# Reading the interface of a minibinder for cyclic pyranopterin monophosphate synthase

The starting design is a 91-residue minibinder that rests its first and third helices against a bacterial cyclic pyranopterin monophosphate synthase. Every structure and effect on binding described here is a computed prediction, a reasonable guess rather than a measurement.

Target sequence: MSNKLTHLDNQGHAHMVDVSDKDMTKRTARAQAIIEMKADTLVKIIEGGLPKGDVLATARIAGIQAAKKTSDLIPLCHPLMLTKVSVDITVLSETQIQVLCSCSLKGKTGVEMEALTGASVAALTLYDMCKAVDKGMVIKNVSLLEKQGGKSGDWLATEYKTD

Starting binder sequence: GKKFLTVDEMRQLVRNAQYQMIAVVRAARKKGVDLKKLLEKIDKLIKIVKEAIKIFKKSRNKRFSKQVRERIRAWMRFLERARKRVKKRMQ

This is the structural model for those sequences.
């Protein structure tokens, strides 16, 4: 049984976790953001015709850049040299879009925060580019879907688990 | 090999089909497009999407299969809208 808060020092203050003794291993993570909108807004995203141009391409690029800059945004994250970042934007339903951010590196710490940040910023970019036609868009779910590697091993969100 | 797709393989299939569908749906709104060729592409994509649902019905992950069916329903509506638009423009 462990009640360990690794981002706190002996005095209970925030600190970056020391990873100097950890092995260099392959680490991957995939995160999502789900955005709810009016059906007509989703039609405009897919068919085109939004004032700010190709919203899908712009959101993908924004998410990729944000994943690379995660330590600038999340104070206790280590700066990481990601070897792969991808952002894919898919249709879930007539009113929902899913942003998927996948990150990989060979290193001493996981990339869950990079994947979550990439998905989040891509979703915010979609909102920004569509807000003239749908201010009511909602980013509903930002969550980790899977990770691989590290001492804690592999993890899958319940929706990805097989029997 | 296996007769069933992994979750990653299913995601790849869905993603590739979506990119093709977006391109075709956007082309249906453009001037100067060969409407007959575009209709053929739309009909091919509709067939691919229907075949994908058959593959996903065999999936052992029933939650994933439901998610794919909801996506396919949305995509079929976009493709049907595009098909209707192209047919009207051919009149």
């Amino acid at each position: 049984m462990s009640n360990k808060l690794t981002h706190l020092d002996n005095q209970g203050h925030a600190h970056m976790v020391d990873v100097s003794d950890k092995d260099m291993t392959k680490r991957t993570a995939r995160a999502q953001a789900i955005i709810e909108m009016k059906a007509d807004t989703l039609v405009k995203i897919i068919e085109g015709g939004l004032p700010k141009g190709d919203v899908l391409a712009t959101a993908r690029i924004a998410g990729i850049q944000a994943a690379k800059k995660t330590s600038d945004l999340i104070p206790l994250c280590h700066p990481l040299m990601l070897t792969k970042v991808s952002v894919d934007i898919t249709v879930l339903s007539e009113t929902q879009i899913q942003v998927l951010c996948s990150c990989s590196l060979k290193g001493k710490t996981g990339v869950e925060m990079e994947a979550l940040t990439g998905a989040s910023v891509a979703a915010l970019t979609l909102y920004d580019m569509c807000k003239a036609v749908d201010k009511g868009m909602v980013i509903k779910n930002v969550s980790l879907l899977e990770k691989q590697g590290g001492k804690s091993g592999d993890w899958l969100a319940t929706e990805y688990k097989t029997d | 090999g296996k007769k069933f797709l992994t979750v990653d393989e299913m995601r790849q299939l869905v993603r590739n089909a979506q990119y093709q569908m977006i391109a075709v749906v956007r082309a249906a709104r453009k001037k100067g497009v060969d409407l007959k060729k575009l209709l053929e592409k739309i009909d091919k994509l509709i067939k691919i999407v229907k075949e994908a649902i058959k593959i996903f019905k065999k999936s052992r992950n029933k939650r994933f299969s439901k998610q794919v069916r909801e996506r396919i329903r949305a995509w079929m509506r976009f493709l049907e809208r595009a098909r209707k638009r192209v047919k009207k423009r051919m009149q």

The binder's first helix meets a target strand, with Gln18 hydrogen bonding to the backbone of the target's Ile89 and Val91. From the third helix, Phe78 settles into a hydrophobic patch formed by the target's Leu42, Val43, Ile46 and Val91. Binder arginines form salt bridges with the target's Glu47, Asp54, Asp88, Glu94 and Glu146. Each round alters the working design, meaning the best binder so far.

## Round 1

Does changing Gln18 to Met, Asn61 to Asp and Arg63 to Ala give the target a stronger partner? No, the prediction is a far weaker one.

In the working design, Gln18 bonds to the target strand, the loop residue Asn61 grazes the target's Thr162, and Arg63, on the third helix, lies against the target's Glu159. The variant cannot be placed reliably, so its contacts are unknown and no single change can be blamed. All three are dropped.

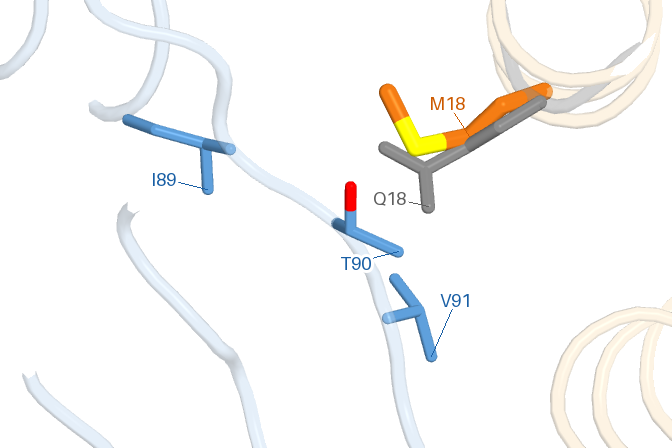
Gln18 to Met beside the target's Ile89, Thr90 and Val91, with the old side chain gray, the new one orange and target residues blue. Here and below, any dashes link polar atoms that lie close in one sampled model; only those that persist from model to model count as bonds in the text.

## Round 2

Does Arg85 to Asn make this a better binder? No, it is predicted to be worse.

Arg85, on the third helix, forms a salt bridge with the target's Glu47. Asparagine, shorter and neutral, makes no lasting contact, and the binder's Trp75 also loses touch with the target's Val91. The missing charge pair is the likely cost, and Arg85 stays.

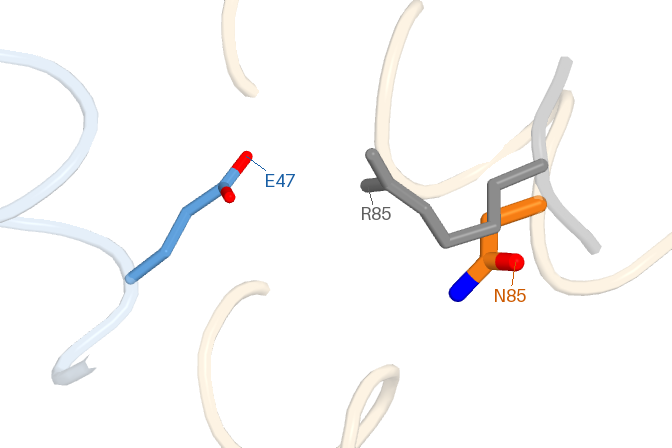
Arg85 to Asn, shown with the target's Glu47.

## Round 3

Imagine the working design with only Arg26 changed to Tyr: how would its affinity compare? The computed affinity is far lower.

From the first helix, Arg26 hydrogen bonds to the backbone of the target's Ile45 and Ile46, leans on its Glu47 and pairs with its Asp54. Tyrosine lacks both the charge and the spread of hydrogen bond donors, which may be why no dependable binding arrangement emerges. The change is discarded.

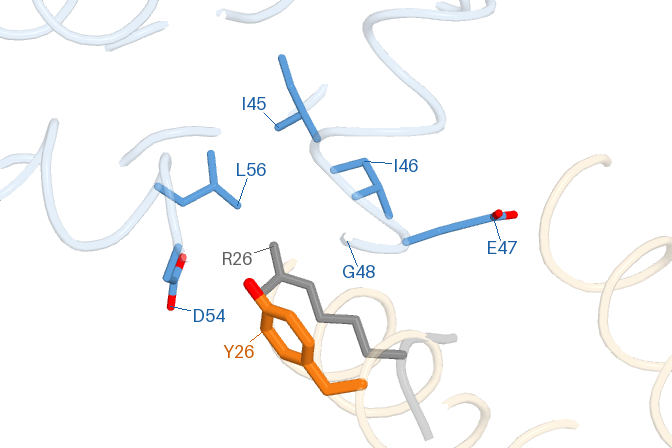
Arg26 to Tyr, overlaid on the earlier pose near the target's Ile45, Ile46, Glu47 and Asp54.

## Round 4

After changing Ala74 to Asp, does binding go down? Yes, predicted binding falls sharply.

Ala74, on the third helix, sits against the target's Ser93 and Glu94. Aspartate still touches Ser93 but brings a negative charge close to that of Glu94. Repulsion is the natural explanation, and the alanine is retained.

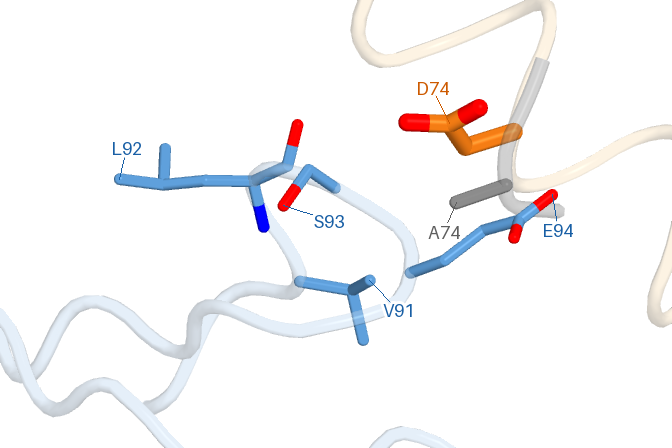
Ala74 to Asp beside the target's Val91, Leu92, Ser93 and Glu94.

## Round 5

Would Ile22 to Tyr offer the target a stronger partner than the working design? No, it is modelled as a weaker one.

Ile22, on the first helix, only brushes the target's Ile46 and Leu56. Tyrosine presses against both and hydrogen bonds to the backbone of the target's Ile89. However, the binder's Arg26 stops resting on the target's Glu47, so the ring may win its contacts by unsettling a neighbour. Ile22 stays.

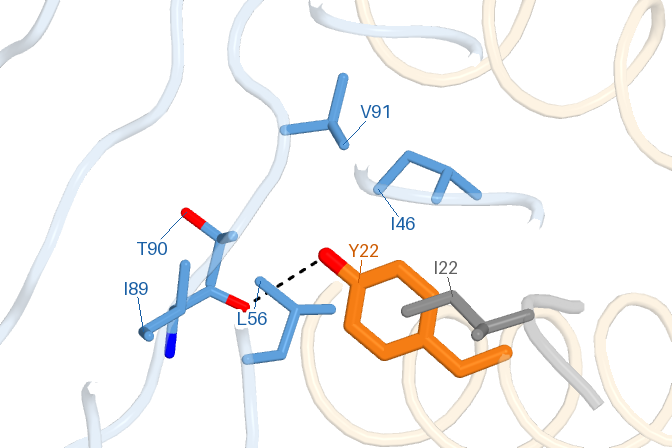
Ile22 to Tyr among the target's Ile46, Leu56 and Ile89.

## Round 6

Do Gln18 to Phe, Ala74 to His and Arg77 to Asn together make a better binder? No, the prediction is a worse one.

Phe18 lies along the target strand but cannot make glutamine's hydrogen bonds. His74 touches the target's Leu92 and Ser93, while Asn77, also on the third helix, gives up the salt bridge to the target's Glu94. Either polar loss could matter, but the effects cannot be separated. None of the changes is kept.

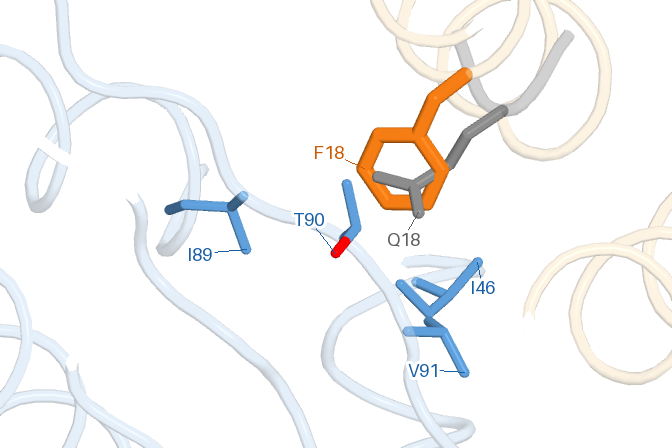
Gln18 to Phe with the target's Ile46, Ile89, Thr90 and Val91.

## Round 7

Suppose the only difference is Arg26 to Leu: what happens to affinity? It is expected to be far lower.

Leucine suits a helix, but its side chain can neither bond to the target's backbone nor pair with its Asp54, and the variant finds no trustworthy placement. Since an aromatic and an aliphatic replacement both fare badly, arginine's polar tip is probably what counts. Arg26 remains.

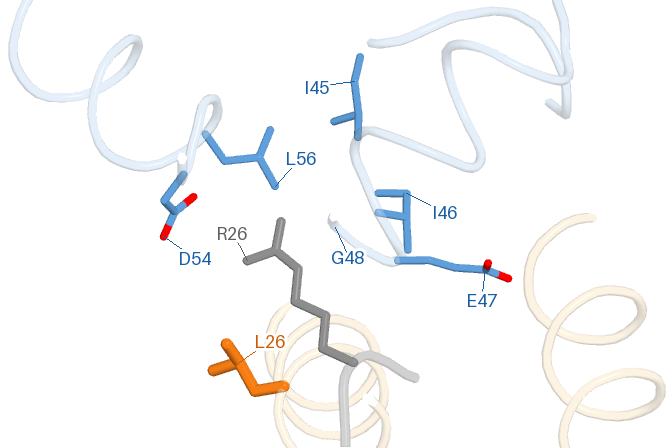
Arg26 to Leu, overlaid on the earlier pose near the target's Ile45, Ile46, Glu47 and Asp54.

## Round 8

Does binding drop after Arg81 to Tyr? Yes, modelled binding goes down.

Arg81, on the third helix, forms a salt bridge with the target's Glu47, which tyrosine merely skims. The binder's Val25 gains contact with the target's Ile46, apparently too little to replace the charge pair. The arginine is kept.

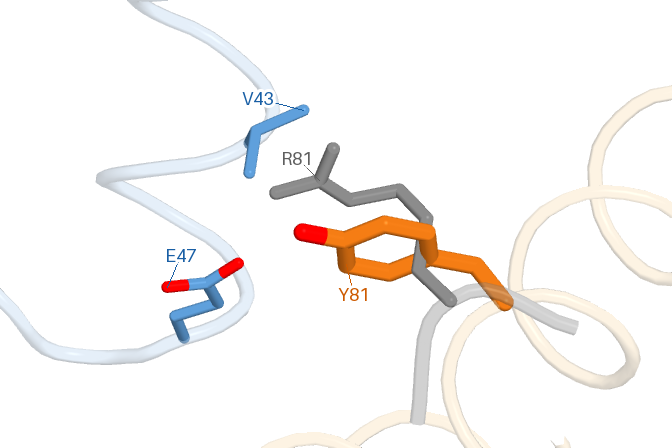
Arg81 to Tyr near the target's Val43 and Glu47.

## Round 9

Does the target get a stronger partner from Asn61 to Met? No, a far weaker one is predicted.

This loop residue makes only glancing contact with the target's Thr162, yet with methionine the whole binder's position becomes uncertain. That contact does not explain so large an effect. Asparagine can adopt backbone angles that most residues avoid, so it may help shape the loop. Asn61 stays.

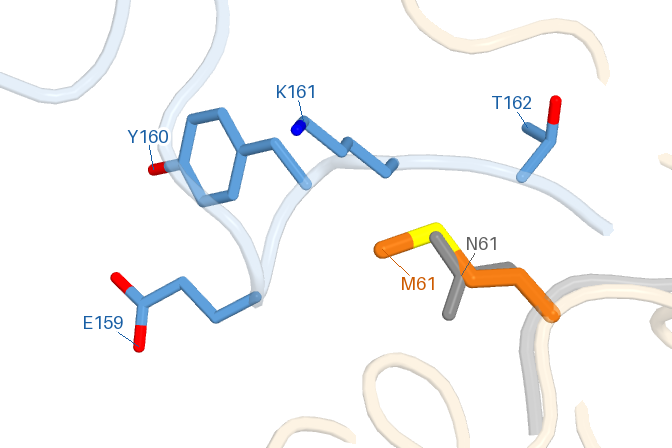
Asn61 to Met, overlaid on the earlier pose beside the target's Glu159 through Thr162.

## Round 10

Is the binder better for changing Arg63 to Tyr? No, its predicted binding is about the same.

Tyrosine loosens the contact with the target's Glu159. Elsewhere the first helix gains contacts with the target's Val91, Leu100 and Tyr160, while the binder's Trp75 leaves Val91. These shifts may cancel, and the working design is unchanged.

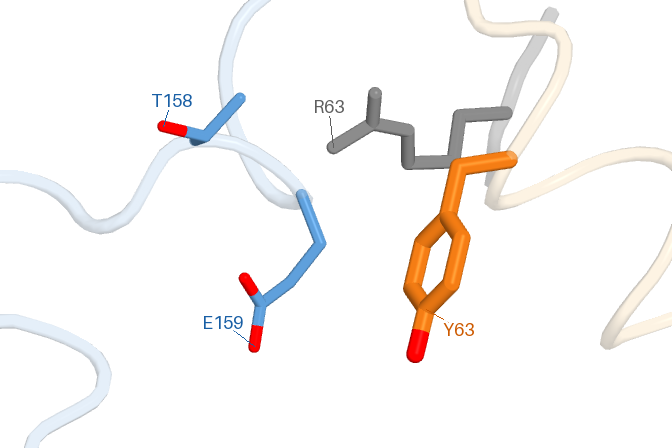
Arg63 to Tyr next to the target's Thr158 and Glu159.

## Round 11

Picture a version that differs only by Trp75 to His: how does its affinity compare? The computed affinity is higher.

Trp75, on the third helix, rests on the target's Val91, whereas histidine holds no persistent contact here. The gains appear on the first helix, where Val7, Arg11 and Met21 now meet the target's Tyr160, Leu100 and Ile46, respectively. A smaller ring may let the binder settle more closely. His75 joins the working design.

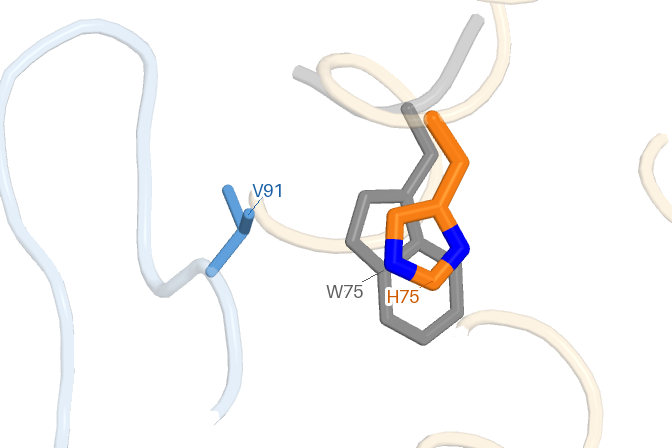
Trp75 to His beside the target's Val91.

## Round 12

With Ala74 changed to Thr, does binding weaken? No, it is predicted to strengthen.

In the working design, Ala74 now touches only the target's Ser93. Threonine also reaches the target's Val91 and Glu94, and the binder's Phe78 gains contact with the target's Leu42 and Glu47. A small, branched, neutral side chain seems to fill the space without the repulsion aspartate brings. Thr74 is carried forward.

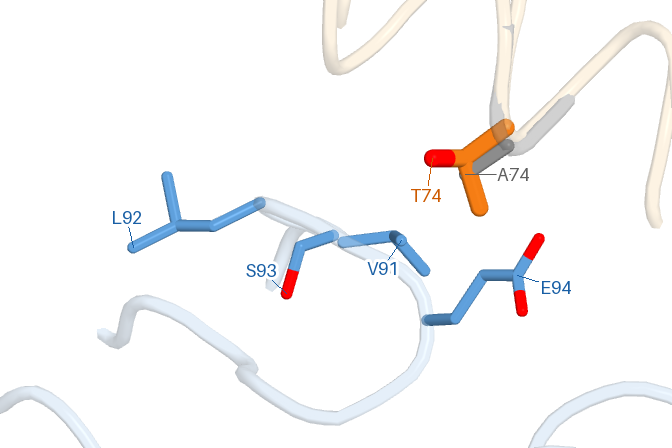
Ala74 to Thr against the target's Val91, Leu92, Ser93 and Glu94.

## Round 13

Does Phe78 to Trp give the target a stronger partner? No, the modelled partner is far weaker.

Phe78 nestles against Leu42, Val43, Ile46 and Glu47 on a target helix. Tryptophan loses Leu42, and the binder's Met21, Val25 and Arg63 lose target contacts too. The larger ring probably fits poorly and props the interface open. Phe78 is retained.

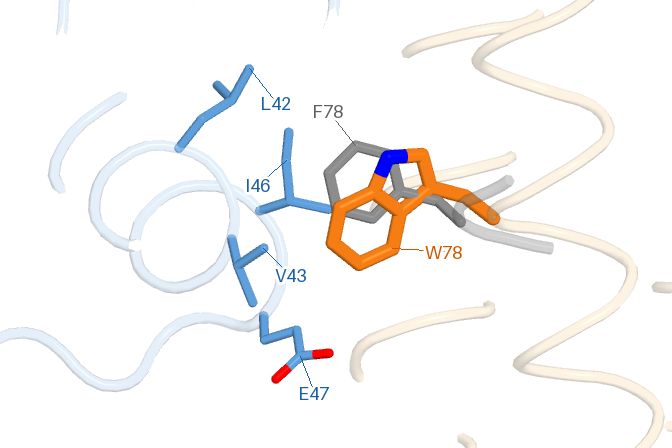
Phe78 to Trp among the target's Leu42, Val43, Ile46 and Glu47.

## Round 14

Do Val7 to Asn, Gln18 to Asn and Arg71 to Ile make this a better binder? Yes, they are predicted to.

On the first helix, Asn7 turns a faint touch on the target's Tyr160 into a hydrogen bond to its backbone, and Asn18 preserves glutamine's bonds to the target strand. On the third, Ile71 stays against the target's Leu92 but loses arginine's bond to the target's Gln98. The binder's Tyr19 also gains bonds to the target's Asp88 and Ile89 backbone, though some packing is lost elsewhere. No single change can claim the credit, and all three enter the working design.

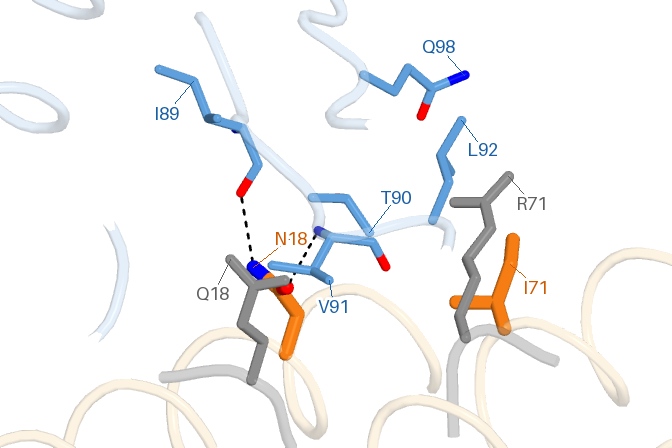
Gln18 to Asn and Arg71 to Ile with the target's Ile89 through Leu92 and Gln98.

## Round 15

If Glu80 to Arg is the only difference, how does affinity compare? Expected affinity is roughly unchanged.

Neither side chain at this third-helix position engages the target consistently. Positive charge seems to offer little without a partner in reach, and the change is not adopted.

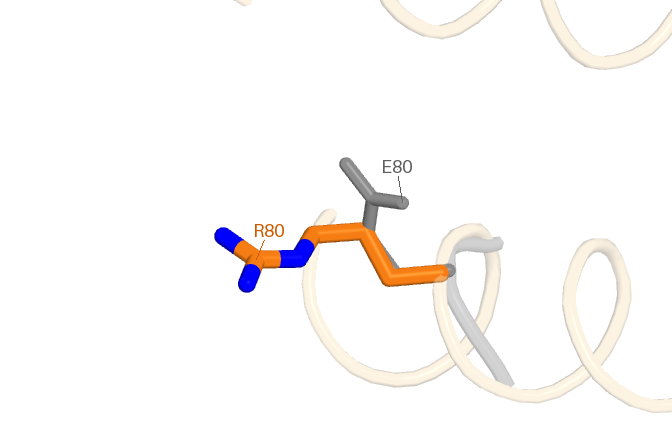
Glu80 to Arg, with no target residue close enough to draw.

## Round 16

After Glu40 to Arg, does binding go down? No, predicted binding stays level.

Position 40 lies on the binder's second helix, and neither residue holds on to the target, which probably explains the indifference. Glu40 stays.

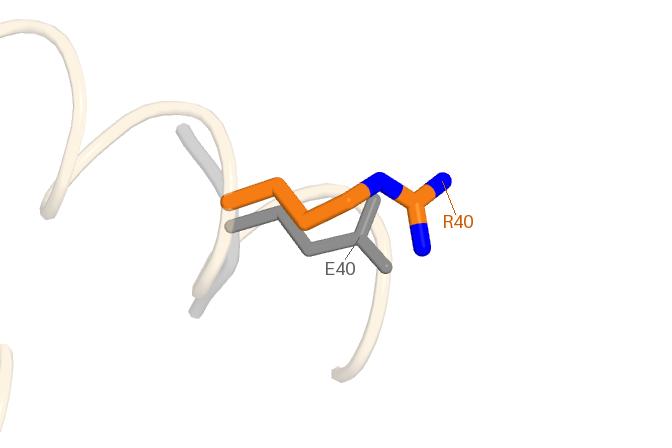
Glu40 to Arg, with no target residue near enough to appear.

## Round 17

Would Tyr19 to Phe, Arg60 to Tyr and Ile71 to Phe give the target a stronger partner? No, a weaker one is computed.

Without its hydroxyl, position 19 on the first helix loses its bonds to the target's Asp88 and Ile89. In the loop, Tyr60 gives up light contact with the target's Thr162 and Asp163. Phe71 meets the target's Thr90 and bonds backbone to backbone with its Leu92, while the binder's Arg11 trades the target's Glu146 for Asp88. The missing hydroxyl is a plausible cause, but it is not tested alone. All three changes are dropped.

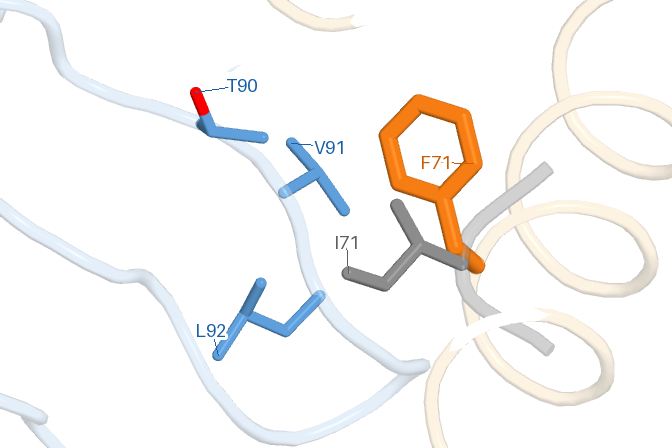
Ile71 to Phe beside the target's Thr90, Val91 and Leu92.

## The final design

The best design is the one from round 14, predicted to bind far better than the start. It carries Val7 to Asn, Gln18 to Asn, Arg71 to Ile, Ala74 to Thr and Trp75 to His.

Final binder sequence: GKKFLTNDEMRQLVRNANYQMIAVVRAARKKGVDLKKLLEKIDKLIKIVKEAIKIFKKSRNKRFSKQVREIIRTHMRFLERARKRVKKRMQ

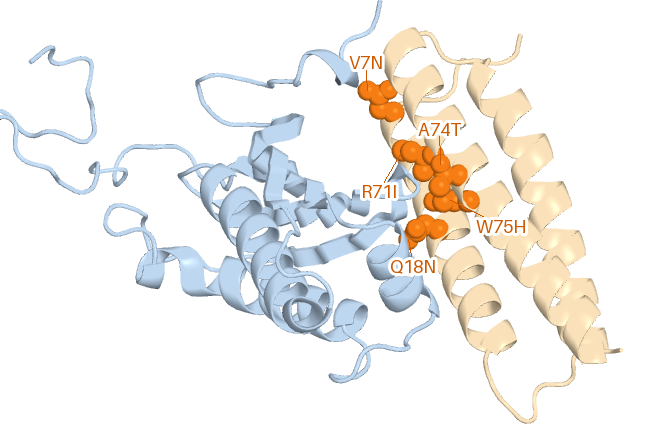
The final complex, with the target pale blue, the binder pale orange and side chains that differ from the start as orange spheres.

## What this target wants

The predictions favor arginine where it can reach a target carboxylate, above all at binder position 26, which also bonds to the backbone of a target helix. Positions 81 and 85 prefer it too, pairing in the final model with the target's Glu94 and Glu47, respectively. Extra arginines without a partner bring no predicted gain.

Exposed target backbone appears to call for polar side chains. The binder's Asn61 resists replacement by methionine and ends up bonded to the backbone of the target's Glu159 through Lys161. Grouped changes suggest, less firmly, amides at binder positions 7 and 18 and tyrosine at 19.

Where surfaces pack, the predictions favor moderate size in the binder: phenylalanine at 78, isoleucine at 22, threonine at 74, and histidine at 75, which in the final model bonds to the backbone of the target's Val91. They argue against greater bulk at 22 and 78, a negative charge at 74, and trading salt bridges for uncharged contacts.